# Minibinder mutations against an Aspergillus hydrophobin

The target was a hydrophobin from Aspergillus.

Target sequence: MHLKTLLLTLTATLAAAELIEYCPFAQDKTGMLQHPYCCDSYTPSAVTSLAVEGNNCQQLTEPAAKCPNGLGVKCCYTIGPKFICTADGVLEDD

Starting binder sequence: SEVVAKIRELIAELEGDEDMEEIAEKMRELLEGSEVDPQMSRNFLYFLKNEAKSKEDMKERMSNFMALVAALQ

The two are predicted to dock like this:
Amino acid sequence: MHLKTLLLTLTATLAAAELIEYCPFAQDKTGMLQHPYCCDSYTPSAVTSLAVEGNNCQQLTEPAAKCPNGLGVKCCYTIGPKFICTADGVLEDD
Amino acid sequence: SEVVAKIRELIAELEGDEDMEEIAEKMRELLEGSEVDPQMSRNFLYFLKNEAKSKEDMKERMSNFMALVAALQ
Repeated sequence: MHLKTLLLTLTATLAAAELIEYCPFAQDKTGMLQHPYCCDSYTPSAVTSLAVEGNNCQQLTEPAAKCPNGLGVKCCYTIGPKFICTADGVLEDD
Repeated sequence: SEVVAKIRELIAELEGDEDMEEIAEKMRELLEGSEVDPQMSRNFLYFLKNEAKSKEDMKERMSNFMALVAALQ
């Protein structure tokens, strides 16, 4: 095993381990802090076009490009049982 | 809701002769006395005070916040 091959393997592993996923503020300009979620489905809000209601949502604990059901990661805010989602998650290198 | 109605009144005052700083202060006082989530309120007030570039921008921010508060109720 060559030393150069080992170093390249270690470097690639470290780069892949530093992905982050976050939710931007700017789209609705409210400054609401939202978190990335995977929801089973989305329903238009009855009161605003700024948001969709997320159904059966789970907060991400690891960065993901897509949810297990194939849908995109959404940025949602929640109080009690209701989730409203106003943005898509942003996935970047750290 | 009472909070949504009061925000609508402040938007109307902003469209009138009240300046942006007076409206931002009234909004802070309203939200401090309200049932709106404190983290949601603090973040909104920070950006309203520090990022709004014009009355039109402030009105947009207040309108969006009002709509999201209504959607969460």

All structures and binding effects here were predicted by computation, and none is an experimental finding.

## Binder helix 4

The first mutant carried p.Arg61Glu and p.Ala71Tyr. Arg61 had lain against target Lys29, despite their shared charge, and hydrogen-bonded to its backbone; Ala71 had touched target Ile84 and made a backbone hydrogen bond with target Lys82. The pair yielded a looser predicted binder, so the starting design remained the parent sequence. No reliable pose emerged to show which mutation mattered.

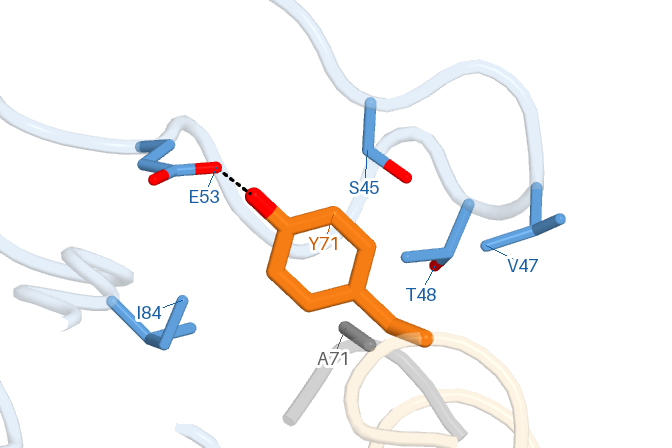
The p.Ala71Tyr site near target Val47, Thr48 and Ile84, with the old side chain gray, the new one orange and target residues blue. The close-ups each come from a single predicted structure, whose polar contacts are dashed; the text counts only contacts that most of the models share.

Next, p.Leu68Lys replaced a leucine resting on target Met32, alongside p.Ala71Gly. Judged against the parent sequence, they conferred greatly diminished predicted binding. The pose was uncertain, but lysine may have brought charge into a greasy patch, and glycine tends to weaken helices.

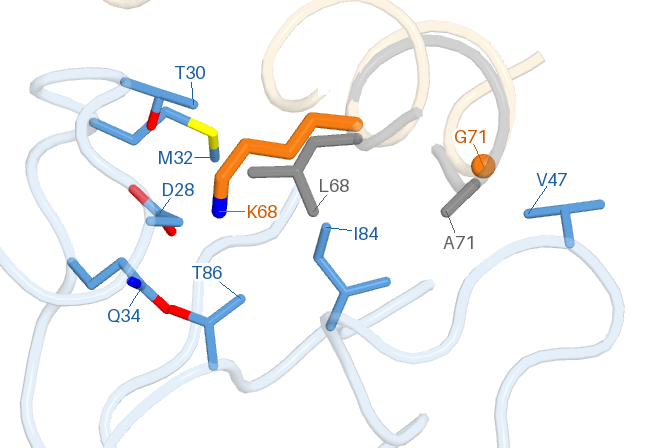
Mutations p.Leu68Lys and p.Ala71Gly, overlaid on the parent's pose near target Met32 and Ile84.

The combination p.Glu60Lys, p.Arg61Val and p.Ala71Arg altered both Glu60, which had formed a salt bridge with target Lys29, and its neighbor Arg61, as well as the Ile84 contact. Its affinity was estimated to be far lower than the parent's. It could not be placed reliably, though repulsion between binder Lys60 and target Lys29 was plausible.

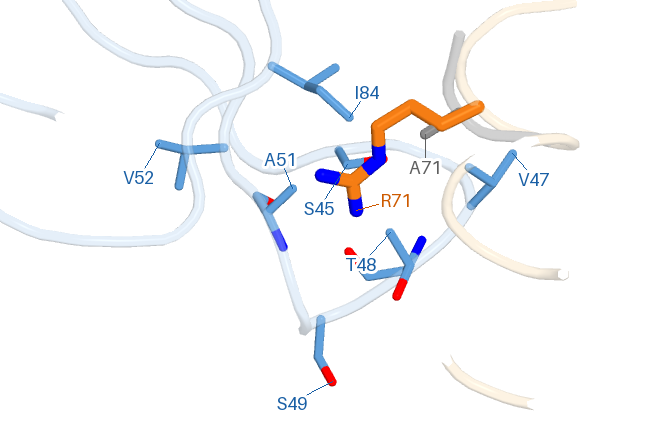
Mutation p.Ala71Arg, overlaid on the parent's pose near target Val47, Thr48 and Ile84.

## Helices 3 and 4 along the target's loops

Another mutant joined p.Asn43Glu in helix 3 to p.Asn64Phe in helix 4. Asn43 had grazed target Thr30, Gly31 and Leu33, while Asn64 had touched target Leu50 and hydrogen-bonded to the backbone of target Asp28. With both in place, the binder was predicted to bind more loosely. Its contacts were unresolved, but a phenylalanine side chain could not have supplied that bond.

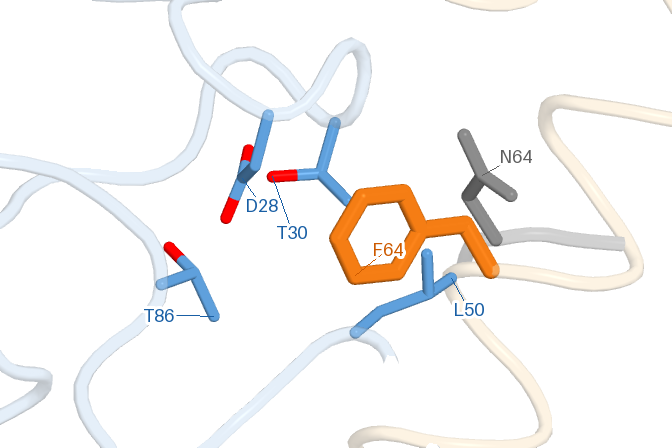
The p.Asn64Phe site near target Asp28 and Leu50.

Mutations p.Phe44Met and p.Leu68Tyr replaced residues lying on target Thr30 and Met32, respectively. Introduced into the binder, they severely compromised predicted affinity. No dependable pose resulted; perhaps tyrosine was too bulky for position 68.

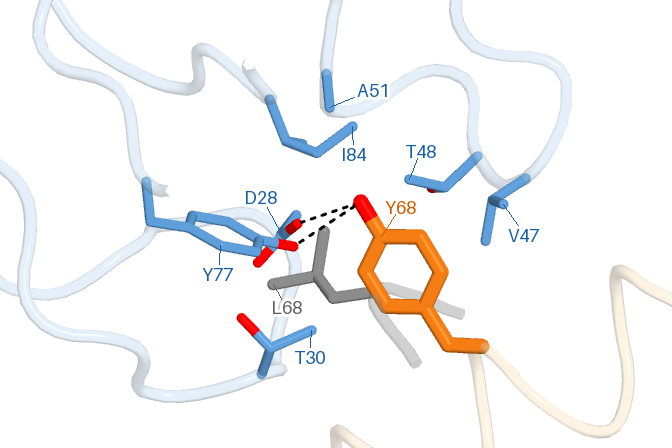
The p.Leu68Tyr site near target Thr30, Tyr77 and Ile84.

The pair p.Phe44Asn and p.Ala71Met changed the contacts with target Thr30 and Ile84. Applied to this binder, it yielded a much looser complex in the predictions. The arrangement was unclear, although losing the aromatic surface at position 44 may have contributed.

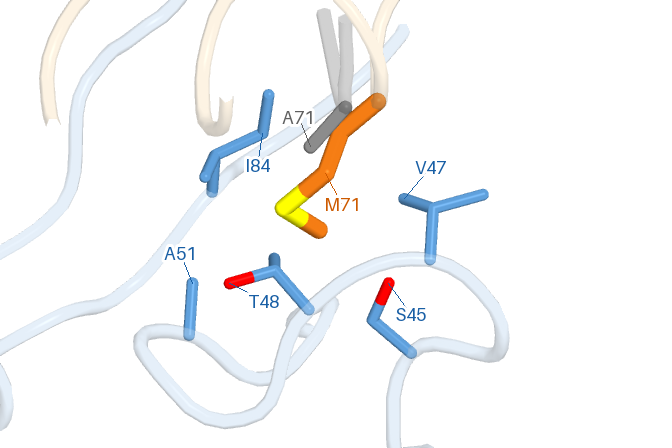
The p.Ala71Met site near target Val47, Thr48 and Ile84.

Near the binder's C-terminus, p.Ala70Ser replaced an alanine that had brushed target Val47, and p.Leu72Arg a leucine nestled against target Tyr77 and Ile84. Relative to the parent sequence, they conferred sharply diminished predicted binding. The model settled on no pose, but a long, charged arginine probably suited those hydrophobic strand residues poorly.

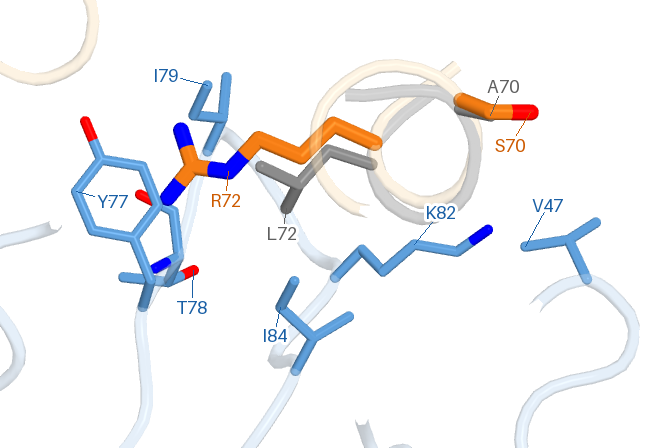
Mutations p.Leu72Arg and p.Ala70Ser, overlaid on the parent's pose near target Val47, Tyr77 and Ile84.

Mutations p.Asn64Tyr and p.Ala71Tyr put rings where smaller residues had met target Asp28, Leu50 and Ile84. This mutant's affinity was estimated to be far below the parent's. Crowding was conceivable, but there was no trustworthy structure to confirm it.

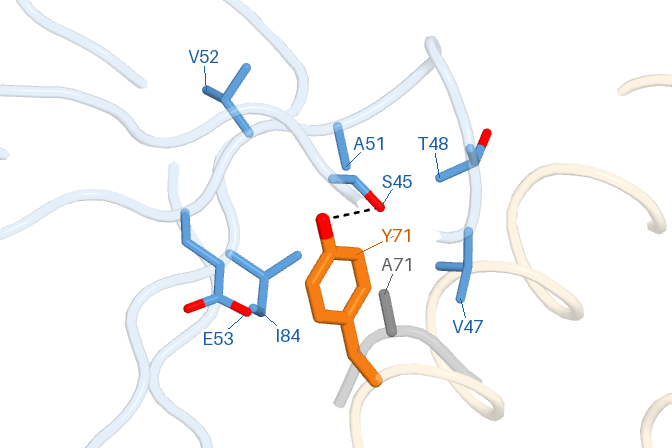
The p.Ala71Tyr site near target Ser45, Val47 and Ile84.

The trio p.Asn43His, p.Phe44Tyr and p.Asn64Thr changed residues that had lined the target's loop from Asp28 to Leu33. Once they were introduced, the binder was expected to bind more loosely, and the starting design was still the parent sequence. With the pose in doubt, the cause stayed unknown.

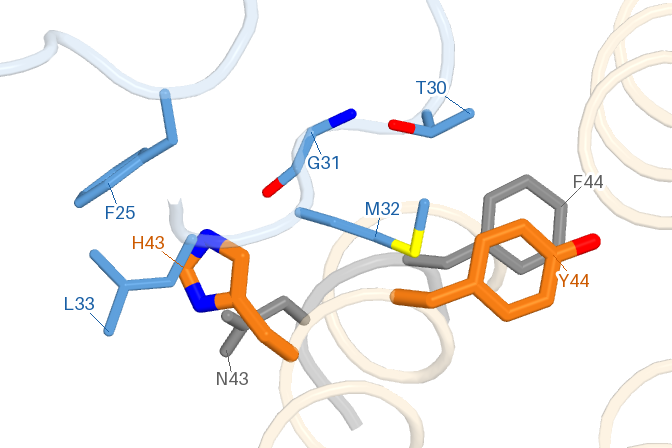
Mutations p.Asn43His and p.Phe44Tyr near target Thr30, Gly31 and Leu33.

## The target's strands and the Met32 loop

The next mutant combined p.Asp37Gln, at a loop residue touching target Ile79, with p.Leu72Ala, at the contact with target Tyr77 and Ile84. Together they gave a greatly improved predicted affinity, and this became the parent sequence. Gln37 only skimmed target Thr78 and Gly80, while Ala72 sat against target Ile79 and Ile84. Binder Asn64 gained packing against Asp28, although Leu68 left Met32 and Ala71 lost its bond to Lys82. A smaller residue at 72 may have let the helix settle differently, or removing the charge beside Ile79 may have helped.

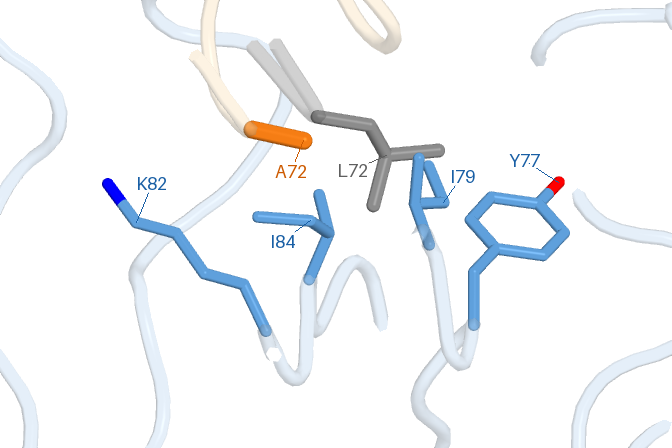
The p.Leu72Ala site near target Tyr77, Ile79 and Ile84.

Then came p.Glu9Ala, at a helix 1 position without lasting target contact, and p.Asn43Glu, where asparagine had lightly touched target Thr30 through Leu33. They yielded a tighter predicted binder, which was carried forward. Ala9 made no steady contact either, but Glu43 lay against target Met32 and Leu33 and hydrogen-bonded to the Leu33 backbone, and binder Glu60 gained packing against Lys29. Glutamate's extra reach was a likely contributor, though untested alone. This also cast suspicion on Phe64 in the earlier p.Asn43Glu mutant.

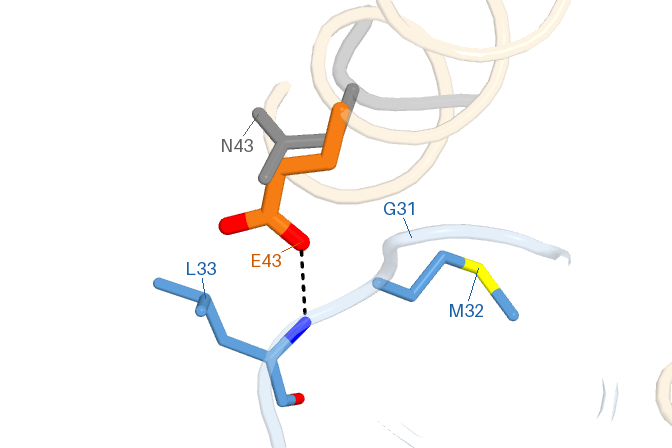
The p.Asn43Glu site near target Met32 and Leu33.

Mutations p.Met40Trp, p.Phe47His and p.Leu68His changed three hydrophobic contacts: Met40 with target Met32, Tyr77 and Ile79, Phe47 with target Phe25 and Gly31, and Leu68 with target Tyr77. Judged against the parent sequence, they conferred much weaker predicted binding. No credible pose emerged; rigid rings at 40 and 68 may have fitted less well than aliphatic chains.

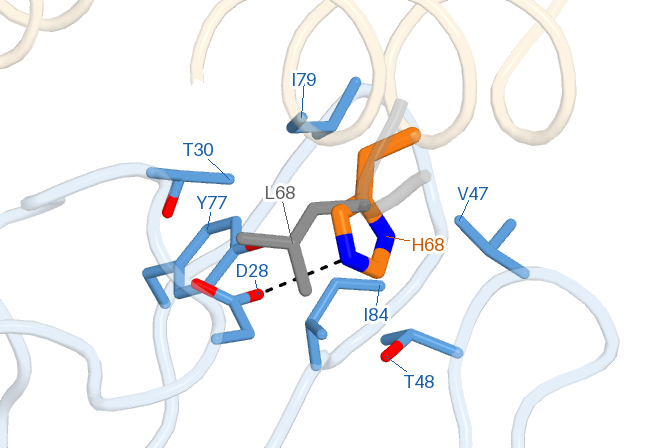
The p.Leu68His site near target Tyr77, Ile79 and Ile84.

The pair p.Glu43Leu and p.Glu60Asp altered the glutamates engaging target Met32 and Leu33, and target Lys29, respectively. Its affinity was estimated to be far lower than the parent's. Leu43 kept only the packing against Leu33, and Asp60 kept the salt bridge but no longer lay along Lys29. Both the lost hydrogen bond and the shorter acid could have been costly.

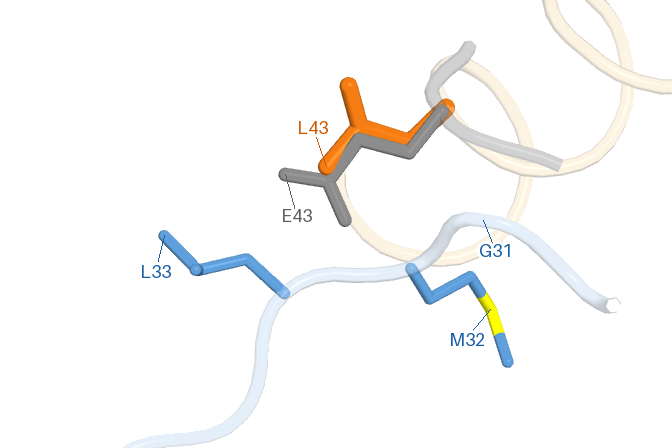
The p.Glu43Leu site near target Met32 and Leu33.

## The Lys29 loop and the patch around Ile84

Mutation p.Arg61Asp removed the arginine bonded to target Lys29, while p.Ala72Gln replaced the alanine against target Ile79 and Ile84. With these, the binder was predicted to bind far more loosely. Its position was indeterminate, but glutamine, like arginine earlier, may have been too long and polar for position 72.

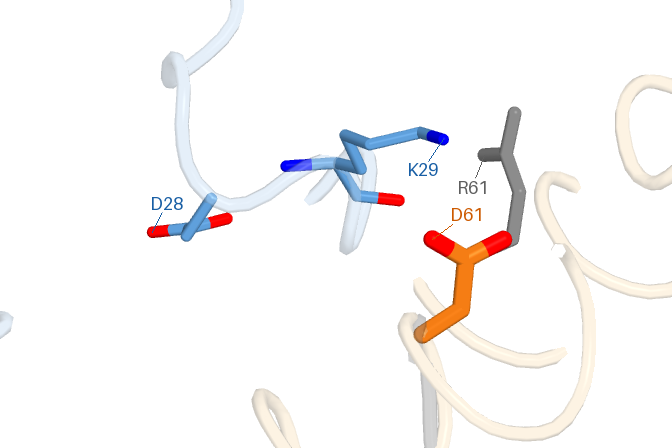
Mutation p.Arg61Asp, overlaid on the parent's pose near target Asp28 and Lys29.

The following mutant carried p.Phe44Ser, p.Ala71Tyr and p.Gln73Thr. Phe44 had covered target Thr30 and Met32, Ala71 had skimmed target residues including Val47 and Ile84, and Gln73 had made a backbone hydrogen bond with target Lys82. The three badly compromised predicted affinity. Tyr71 did pack against target Ser45, Val47 and Ile84, but Ser44 and Thr73 made only glancing contacts. Binder Met40 also lost Ile79, and Arg61 its bond to Lys29. The new packing apparently could not offset these losses.

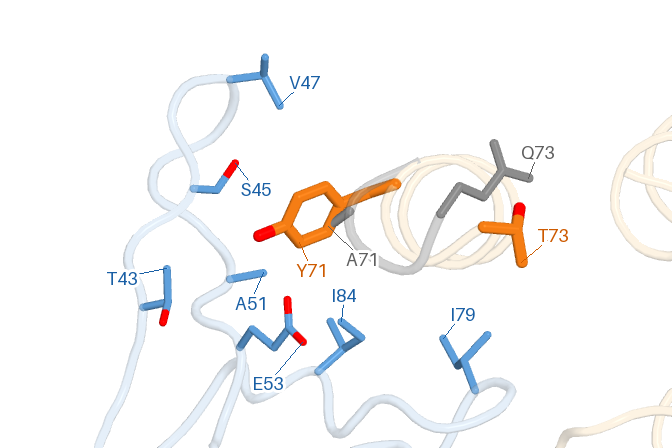
Mutations p.Ala71Tyr and p.Gln73Thr near target Val47, Ile79 and Ile84.

Mutations p.Phe47Asn, p.Arg61Asn and p.Leu68Ile replaced residues that had met target Phe25 and Gly31, Lys29, and Tyr77, respectively. Applied together, they yielded a tighter modelled binder, which became the parent sequence. Asn47 hydrogen-bonded to the backbone of target Lys29 and Thr30 and lay against Thr30 and Gly31, while Ile68 reached target Met32, Tyr77 and Thr86. Asn61 made little contact, and binder Asp57 lost its salt bridge to Lys29. New backbone bonds, broader packing and relief of charge repulsion could each have helped.

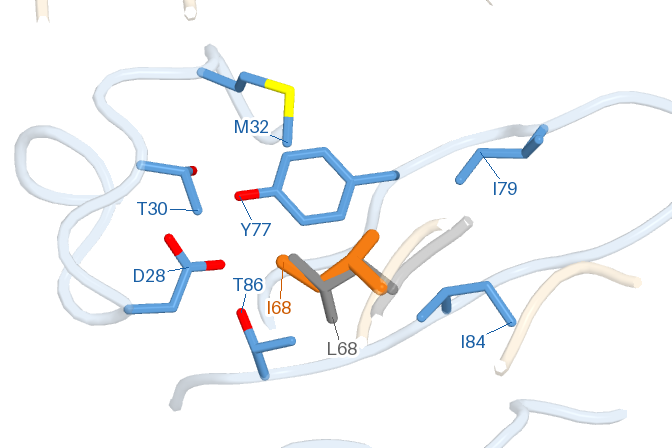
The p.Leu68Ile site near target Met32, Tyr77 and Thr86.

The trio p.Glu43Arg, p.Asn47Leu and p.Ala67Gly changed the residues bonded to the backbone of target Leu33, Lys29 and Thr30, plus an alanine against target Thr48. Compared with the parent sequence, it conferred diminished predicted binding. Arg43 bonded instead to the target Gly31 backbone and touched Phe25 and Met32, while Leu47 kept its packing without hydrogen bonds. Gly67 made only faint contact, though binder Ala70 gained target Val47. The lost bonds or a more flexible helix may have been responsible.

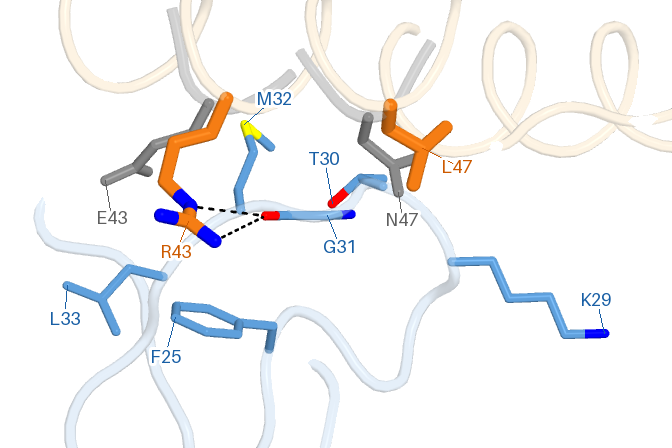
Mutations p.Glu43Arg and p.Asn47Leu near target Phe25, Thr30, Gly31 and Met32.

Mutations p.Glu43Phe and p.Ile68Val altered the glutamate bonded to target Leu33 and the isoleucine spanning target Met32, Tyr77 and Thr86. This mutant's affinity was estimated to be far below the parent's. Phe43 packed on Met32 and Leu33 without the hydrogen bond, and Val68 fell short of Thr86. Binder Met40 lost Tyr77 and Asn47 its bond to Lys29, losses that a new backbone bond between binder Ala72 and target Lys82 seemingly did not repay.

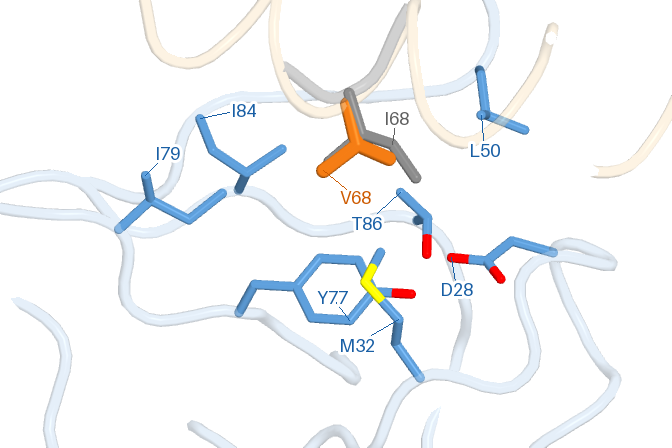
The p.Ile68Val site near target Met32, Tyr77 and Thr86.

## The interface as a whole

The best design carried p.Glu9Ala, p.Asp37Gln, p.Asn43Glu, p.Phe47Asn, p.Arg61Asn, p.Leu68Ile and p.Leu72Ala. It was predicted to bind far better than the starting design, with a confidently modelled interface.

Final binder sequence: SEVVAKIRALIAELEGDEDMEEIAEKMRELLEGSEVQPQMSREFLYNLKNEAKSKEDMKENMSNFMAIVAAAQ

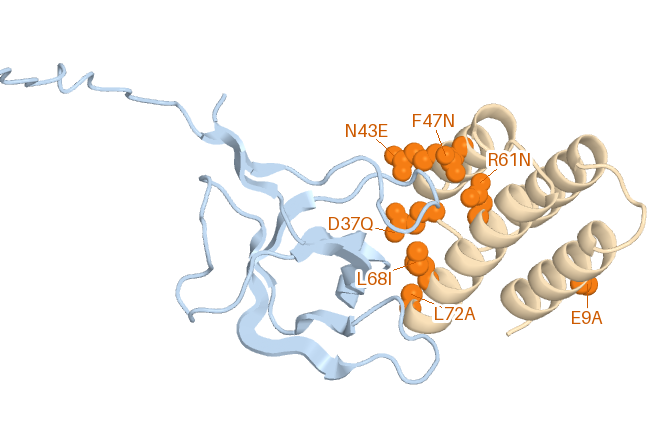
The whole final complex, with the target pale blue, the binder pale orange and side chains differing from the start as orange spheres.

The predictions favored polar binder side chains along the target's loop: Glu43 for the Leu33 backbone, Asn47 for that of Lys29 and Thr30, Asn64 for that of Asp28, and Glu60 for the Lys29 charge. They favored hydrophobic Met40, Phe44, Phe65 and Ile68 around target Met32, with Met40 and Ile68 also reaching Tyr77. Small alanines at binder positions 67, 71 and 72 suited target Thr48, Ile84 and Ile79, while binder Gln73 made a backbone bond with target Lys82.

The predictions disfavored hydrophobic replacements at binder positions 43 and 64, acids at 61, charged, aromatic or shorter residues at 68, long polar ones at 72, and every replacement tried at 44, 60 and 71. Because mutations always came in groups, these preferences remained inferences.